Scientist: The surface this minibinder covers is a helical face of an SIS domain-containing protein from Cellvibrionales.

The target sequence is MDRILYKFFEHIVKSSMILGDSFSDSIQVATEIVANALLTGNTIFTAGQGNSSALAQLLTHNLALGTQIDRPGFPSLNLSQMVCGFTNDCNAKVLLTHAKSSDILFLLSRGASNTNLVQFVEAGVQRDLRIILVAYKDDAMLIEHLRPRDLCLDLSRFESRVLSQLHLQIIESLSQLVDHVILGEN

The starting binder is SLEEQAKQLEALVEEFSDLSADIFEEADKDKDSDISPEEFREAAQIVLEQWQALLDFLQQLIEQQEAAQQ

The two are predicted to dock like this:
């Protein structure tokens, strides 16, 4: 038992280190996309598949309320928390109604071209949003919609059991880096 | 569910917040990489801090859901 737990935790920590080494440039690009959108008065919309829905909500929380620095909120809205009338938490109609051109759509996928995320990507393209997709295995239906201006962080090299940690690391890193860029240590 | 996510994460945080030197020594014994014990320990601490922040957030969401059901 203890050896199995040690190997699980070791796998989590090593995967986190691999993400930091292999995806630092992509995370920097995501930071620039988000920071520039916030500086131009745009909104960051977030959504996540399954267990990553709460992680997407945490990103919106971090942007809107801050984590460590008392500062004005950055505009971010989580799509599963935006329910109106007969819509459910992941309804793309909420996005089509509220988003405007050059807003950011940030998506956490767990793979297999989730139907709700496909609808969000389609709505995002329709509203001329810039899309940041954290992708996983078998996400061709999401990835095929992305344009050259969009960003894909493809986590398919990792095992599914570490995926939630990697999503968490991305959103926590992004939150800290966006604060740094906007609030400005040169 | 959100409650199941929070329970699973809470159990992991408790298990690995009691990290003994054995976990760090076990990683060092493998010698399969150039990762030093210090680098592993630093990364492990960051992971645990991220898990705790997520757990706190999940607990807030659960409390908000329970209050809304009044």
């Amino acid at each position: 038992m203890d050896r199995i737990l040690y190997k699980f935790f070791e796998h989590i920590v090593k995967s986190s280190m691999i993400l930091g080494d292999s995806f630092s440039d992509s995370i920097q690009v995501a930071t620039e996309i988000v920071a520039n959108a916030l500086l131009t008065g745009n909104t960051i919309f977030t959504a996540g598949q399954g267990n990553s829905s709460a992680l997407a909500q945490l990103l919106t929380h971090n942007l809107a309320l801050g984590t460590q620095i008392d500062r004005p909120g950055f505009p971010s809205l989580n799509l599963s928390q935006m329910v109106c009338g007969f819509t459910n938490d992941c309804n793309a109609k909420v996005l089509l109604t509220h988003a405007k051109s050059s807003d950011i759509l940030f998506l956490l996928s767990r793979g297999a071209s989730n139907t709700n995320l496909v609808q969000f990507v389609e709505a995002g393209v329709q509203r001329d949003l810039r899309i940041i997709l954290v992708a996983y295995k078998d996400d061709a239906m999401l990835i095929e919609h992305l344009r050259p201006r969009d960003l894909c962080l493809d986590l398919s090299r990792f095992e599914s059991r570490v995926l939630s940690q990697l999503h968490l690391q991305i959103i926590e890193s992004l939150s800290q880096l966006v604060d740094h860029v906007i609030l400005g240590e040169n | 569910s959100l409650e199941e996510q929070a329970k699973q994460l809470e159990a992991l945080v408790e298990e690995f917040s009691d990290l003994s030197a054995d976990i760090f020594e076990e990683a060092d014994k493998d010698k399969d990489s150039d990762i030093s014990p210090e680098e592993f320990r630093e990364a492990a601490q960051i992971v645990l801090e991220q898990w705790q922040a997520l757990l706190d957030f999940l607990q807030q969401l659960i409390e908000q859901q329970e209050a809304a059901q009044q």

How do the two meet?

Colleague: The binder uses two helices and their connecting loop to cover the target's N-terminal helix and parts of other helices nearby. That face mixes hydrophobic residues, such as F9, V13 and L58, with charged ones, such as K7, K14 and E172. All structures and binding effects here are computed, and none is measured. Each variant is compared with the template, the best design so far.

Scientist: What does F40N do in the binder's second helix?

Colleague: Predicted affinity is far lower. The phenylalanine rests against target E10 and V13, whereas the asparagine variant has no reliably modelled binding arrangement. A small polar amide probably cannot replace the ring's broad nonpolar surface, so F40 stays.

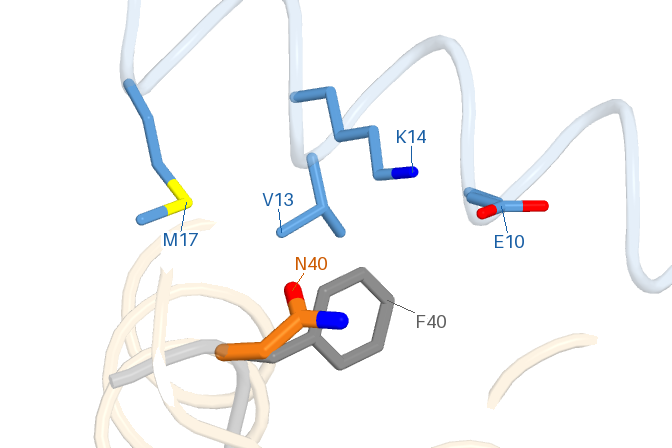
F40N near target E10, V13, K14 and M17, with the variant laid onto the earlier design's pose, the old side chain gray, the new one orange and target residues blue. In every panel, a dashed line is a polar contact in that particular model; the text goes by what most predictions agree on, which may be fewer bonds.

Scientist: And L54M, further along that helix?

Colleague: Its rank is essentially unchanged. The leucine touches target L55 and L168, and the flexible methionine also reaches target A54. Elsewhere, binder L19 picks up target L5, while binder D30 loses its salt bridge to target K7. Either hydrophobic side chain seems to serve, and the template keeps leucine.

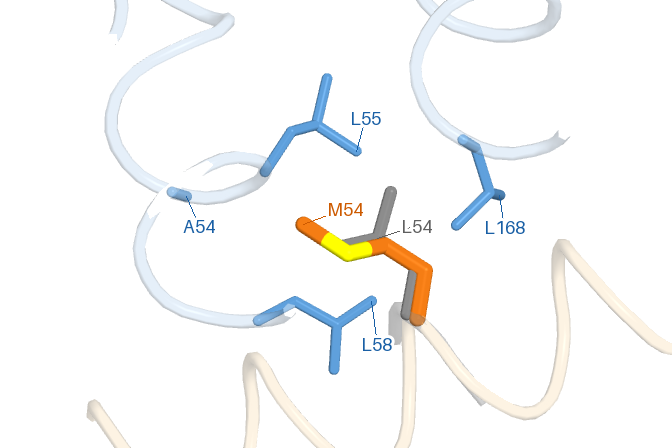
L54M beside target A54, L55, L58 and L168.

Scientist: What about its neighbor, with A53R?

Colleague: That edit is predicted to strengthen binding. Alanine makes no lasting contact, but arginine reaches target T67 and forms a salt bridge with target E172. Binder E15 also gains contact with target F9. The likely benefit is a long, positive side chain reaching a previously unused negative charge. A53R joins the template.

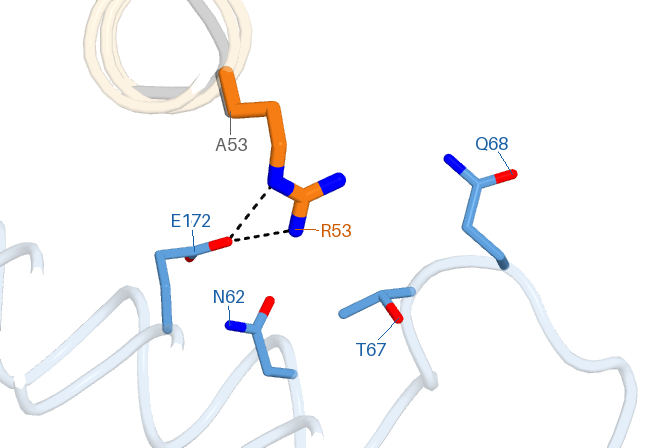
A53R with target N62, T67, Q68 and E172.

Scientist: How does L54Y fare?

Colleague: Predicted affinity is comparable to the template's. Tyrosine keeps target L55 and L168 and adds target A54 and L58. Other contacts shift both ways: binder A27 settles against target Y6, for example, but binder Q5 loses its hydrogen bond to the backbone of target N51. The changes may offset each other, and leucine remains.

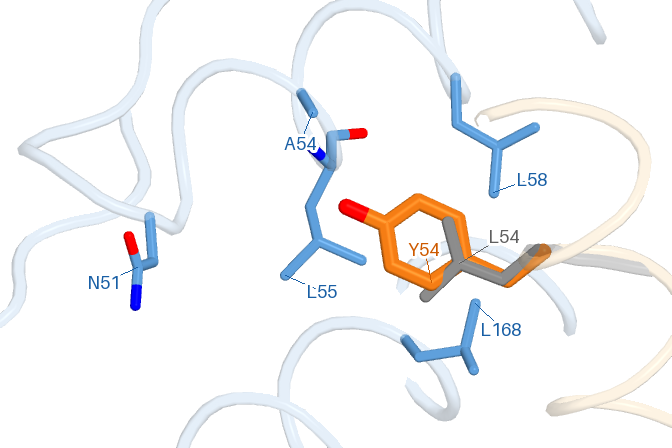
L54Y among target N51, A54, L55, L58 and L168.

Scientist: What happens with the charge reversal E49K?

Colleague: The predicted effect is neutral. Neither side chain on this part of the second helix maintains contact with the target, which probably explains why the charge matters so little. It is not carried forward.

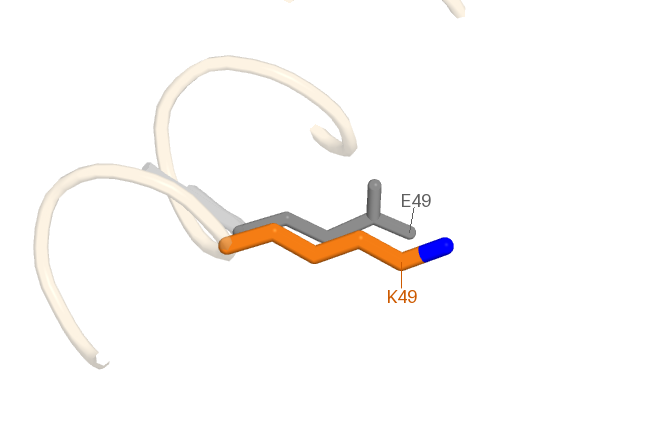
E49K, with no target residue close enough to be drawn.

Scientist: And A43E, in the same helix?

Colleague: It ranks level with the template. Alanine touches target M17; glutamate also reaches target V13 and S16, hydrogen bonding to the serine. The cost of drawing a carboxylate away from water may cancel that gain. Alanine stays.

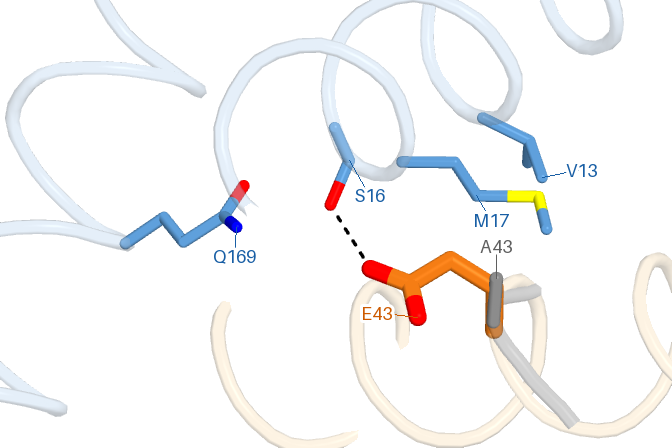
A43E near target V13, S16, M17 and Q169.

Scientist: What does A27W do in the first helix?

Colleague: Predicted affinity hardly moves. Alanine only grazes target Y6, while the tryptophan residue makes a hydrogen bond to it involving backbone and leans on target E10. Binder A44 and L48 gain contact with target F9 as binder E15 loses it. There is apparently room for bulk but little reward, so the edit is left out.

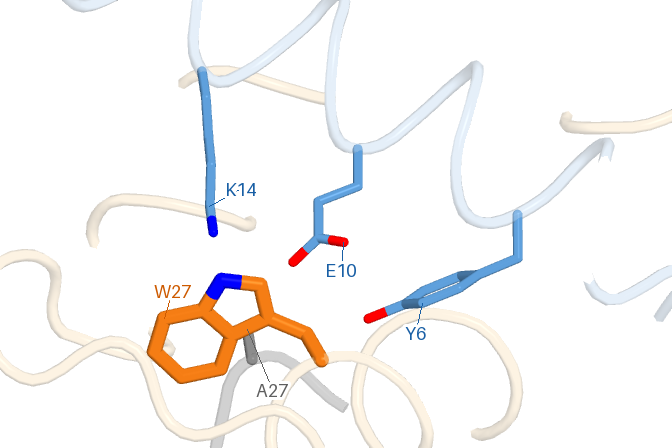
A27W alongside target Y6, E10 and K14.

Scientist: How about L12Y, earlier in that helix?

Colleague: The ranking holds steady. Leucine and tyrosine both lie against target F8 and F9, suggesting that these rings accept an aliphatic or an aromatic partner. The template retains L12.

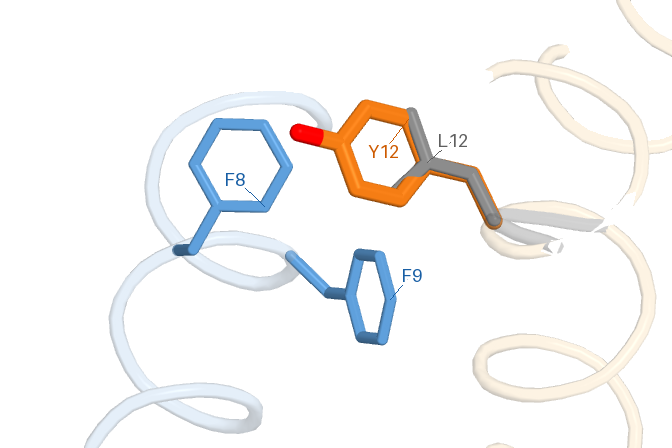
L12Y next to target F8 and F9.

Scientist: And F57Y, in the binder's second helix?

Colleague: This is predicted to weaken binding. Both rings touch target Q57, L58 and H61, so the contacts alone do not explain it. The added hydroxyl may crowd the site or give up water without finding a partner. Phenylalanine is kept.

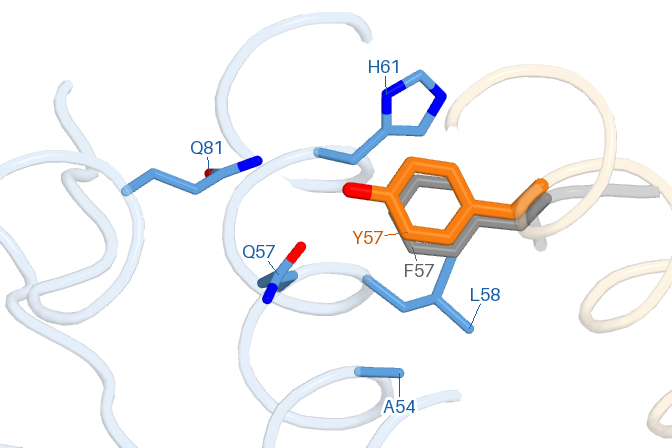
F57Y with target A54, Q57, L58, H61 and Q81.

Scientist: What comes of L19N, in the first helix?

Colleague: Predicted affinity is higher. Leucine touches target L5 and F9, whereas asparagine keeps only L5, and binder E26 gains contact with target R3. Those changes offer no clear explanation. Perhaps the smaller, polar side chain lets the helix settle differently. The template now carries A53R/L19N.

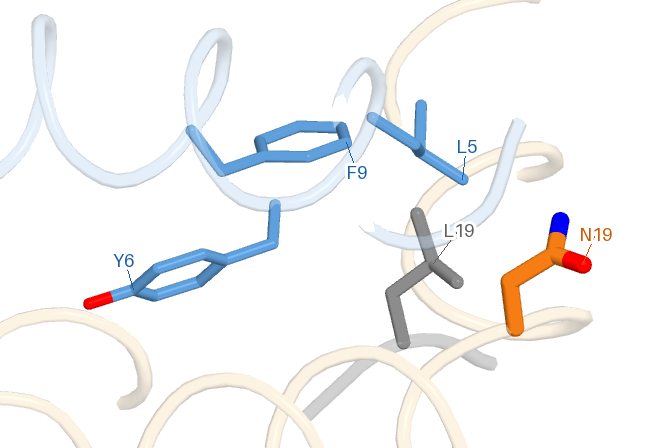
L19N near target L5, Y6 and F9.

Scientist: What about V47I, in the second helix?

Colleague: There is no appreciable predicted effect. Valine touches target Q165, and isoleucine's extra carbon extends the contact to target I12 and V13. That suits the nonpolar neighbors but appears to add little, so valine remains.

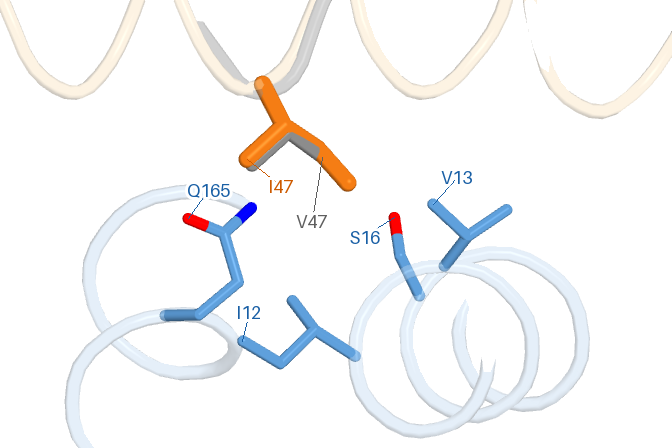
V47I beside target I12, V13, S16 and Q165.

Scientist: How does L54Y behave on this template?

Colleague: It again ties with leucine in the ranking. Tyrosine adds target A54 and L58 to L55 and L168, now with a hydrogen bond to the backbone of L55. Once more, binder Q5 loses its hydrogen bond to target N51, so this may be an even trade. Binder L54 stays.

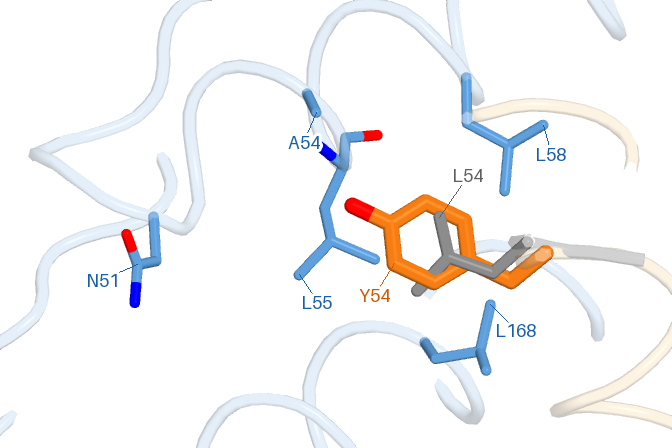
L54Y surrounded by target N51, A54, L55, L58 and L168.

Scientist: And D22Y, in the first helix?

Colleague: Predicted affinity stays much the same. The aspartate sits close to target D2, another negative charge. Tyrosine removes that pairing and hydrogen bonds to the backbone of target D2 and R3. Binder E26 shifts into a salt bridge with R3, but binder I23 loses target Y6. Any repulsion may be mild, or its relief offset, and the edit is not adopted.

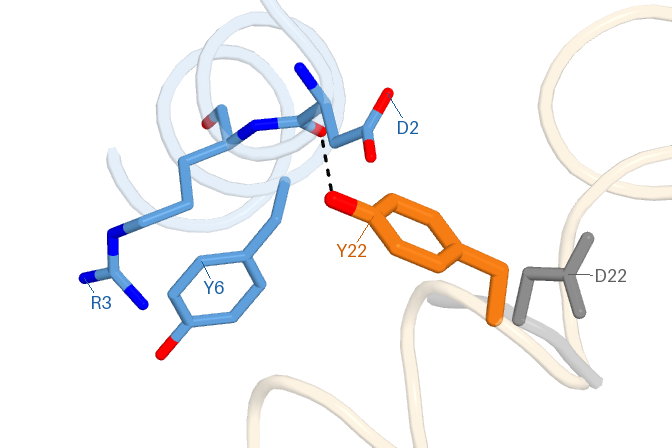
D22Y near target D2, R3 and Y6.

Scientist: What does F57W do in the second helix?

Colleague: The variant ranks lower. Tryptophan keeps target Q57, L58 and H61 and adds a hydrogen bond to the backbone of target A54, which binder L61 now touches too. These gains do not account for the drop. Since tyrosine also ranks lower, I infer that this site prefers a compact ring without a polar group. Binder F57 remains.

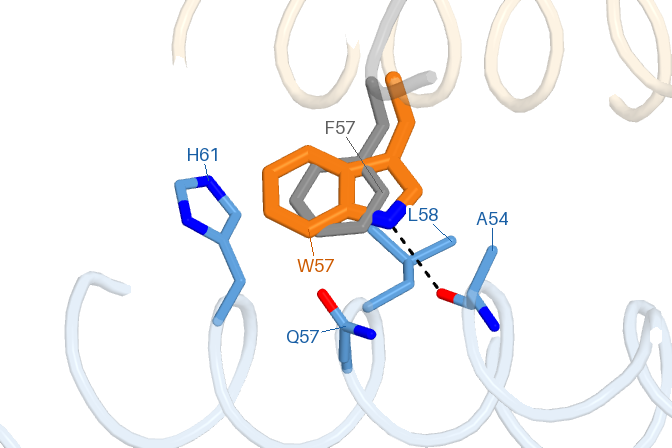
F57W against target A54, Q57, L58 and H61.

Scientist: How about D34E, in the loop?

Colleague: The predicted effect is negligible. Both acids form a salt bridge with target K14, whose flexible side chain can presumably accommodate either length. The template keeps aspartate.

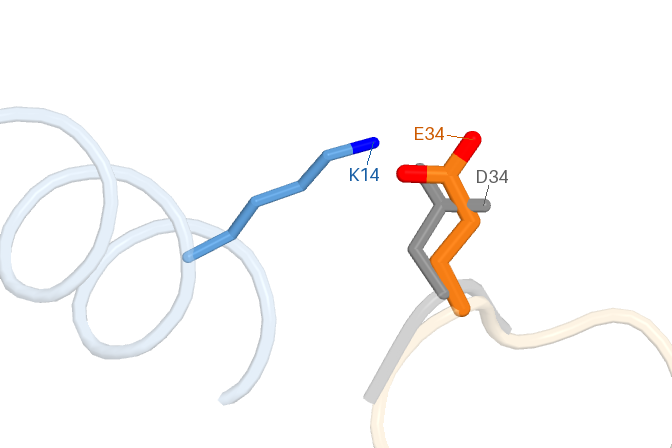
D34E beside target K14.

Scientist: And F16G, in the first helix?

Colleague: It is predicted to weaken binding greatly. Phenylalanine lies against target F9, and glycine has no side chain to maintain that contact. Binder A44 and L48 now touch F9, while binder E26 loses contact with target R3. Removing the ring probably leaves a gap, and glycine may also destabilize the helix. F16 stays.

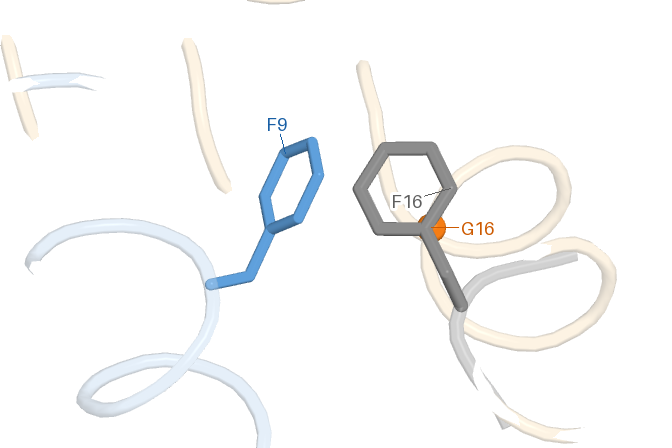
F16G next to target F9.

Scientist: Which design comes out best overall?

Colleague: The one carrying A53R/L19N, which ranks far higher than the start and has a confidently predicted interface.

Its sequence is SLEEQAKQLEALVEEFSDNSADIFEEADKDKDSDISPEEFREAAQIVLEQWQRLLDFLQQLIEQQEAAQQ

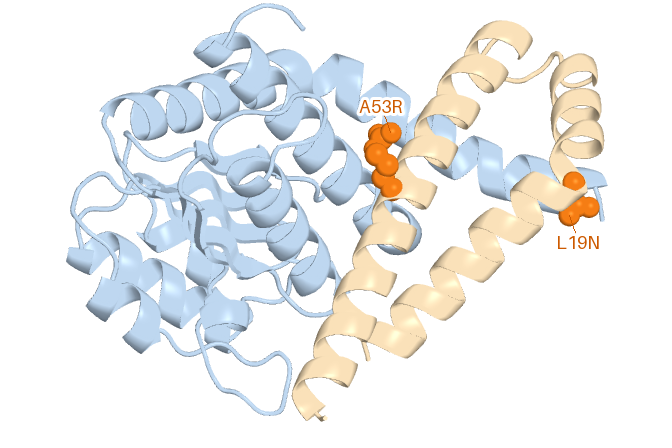
The whole final complex, with the target pale blue, the binder pale orange and side chains that differ from the start as orange spheres.

Scientist: So what does this target want from a binder?

Colleague: The predictions favor phenylalanine at three binder positions: F16 against target F9, F40 over target Y6, F9, E10 and V13, and F57 against target Q57, L58 and H61. They also favor arginine at 53, pairing with target E172, and asparagine over leucine at 19, for less certain reasons. Binder Q50 and W51 hydrogen bond to target Q165, though no variant tests their importance.

Other binder positions look tolerant. Position 54 accepts leucine, methionine or tyrosine, 12 accepts leucine or tyrosine, and 34 takes either acid opposite target K14. Larger side chains at 22, 27, 43 and 47 add contacts without a predicted gain. The predictions argue against replacing the rings at 16 and 40 with small residues, against enlarging the ring at 57, and against assuming that an extra hydrogen bond improves a design.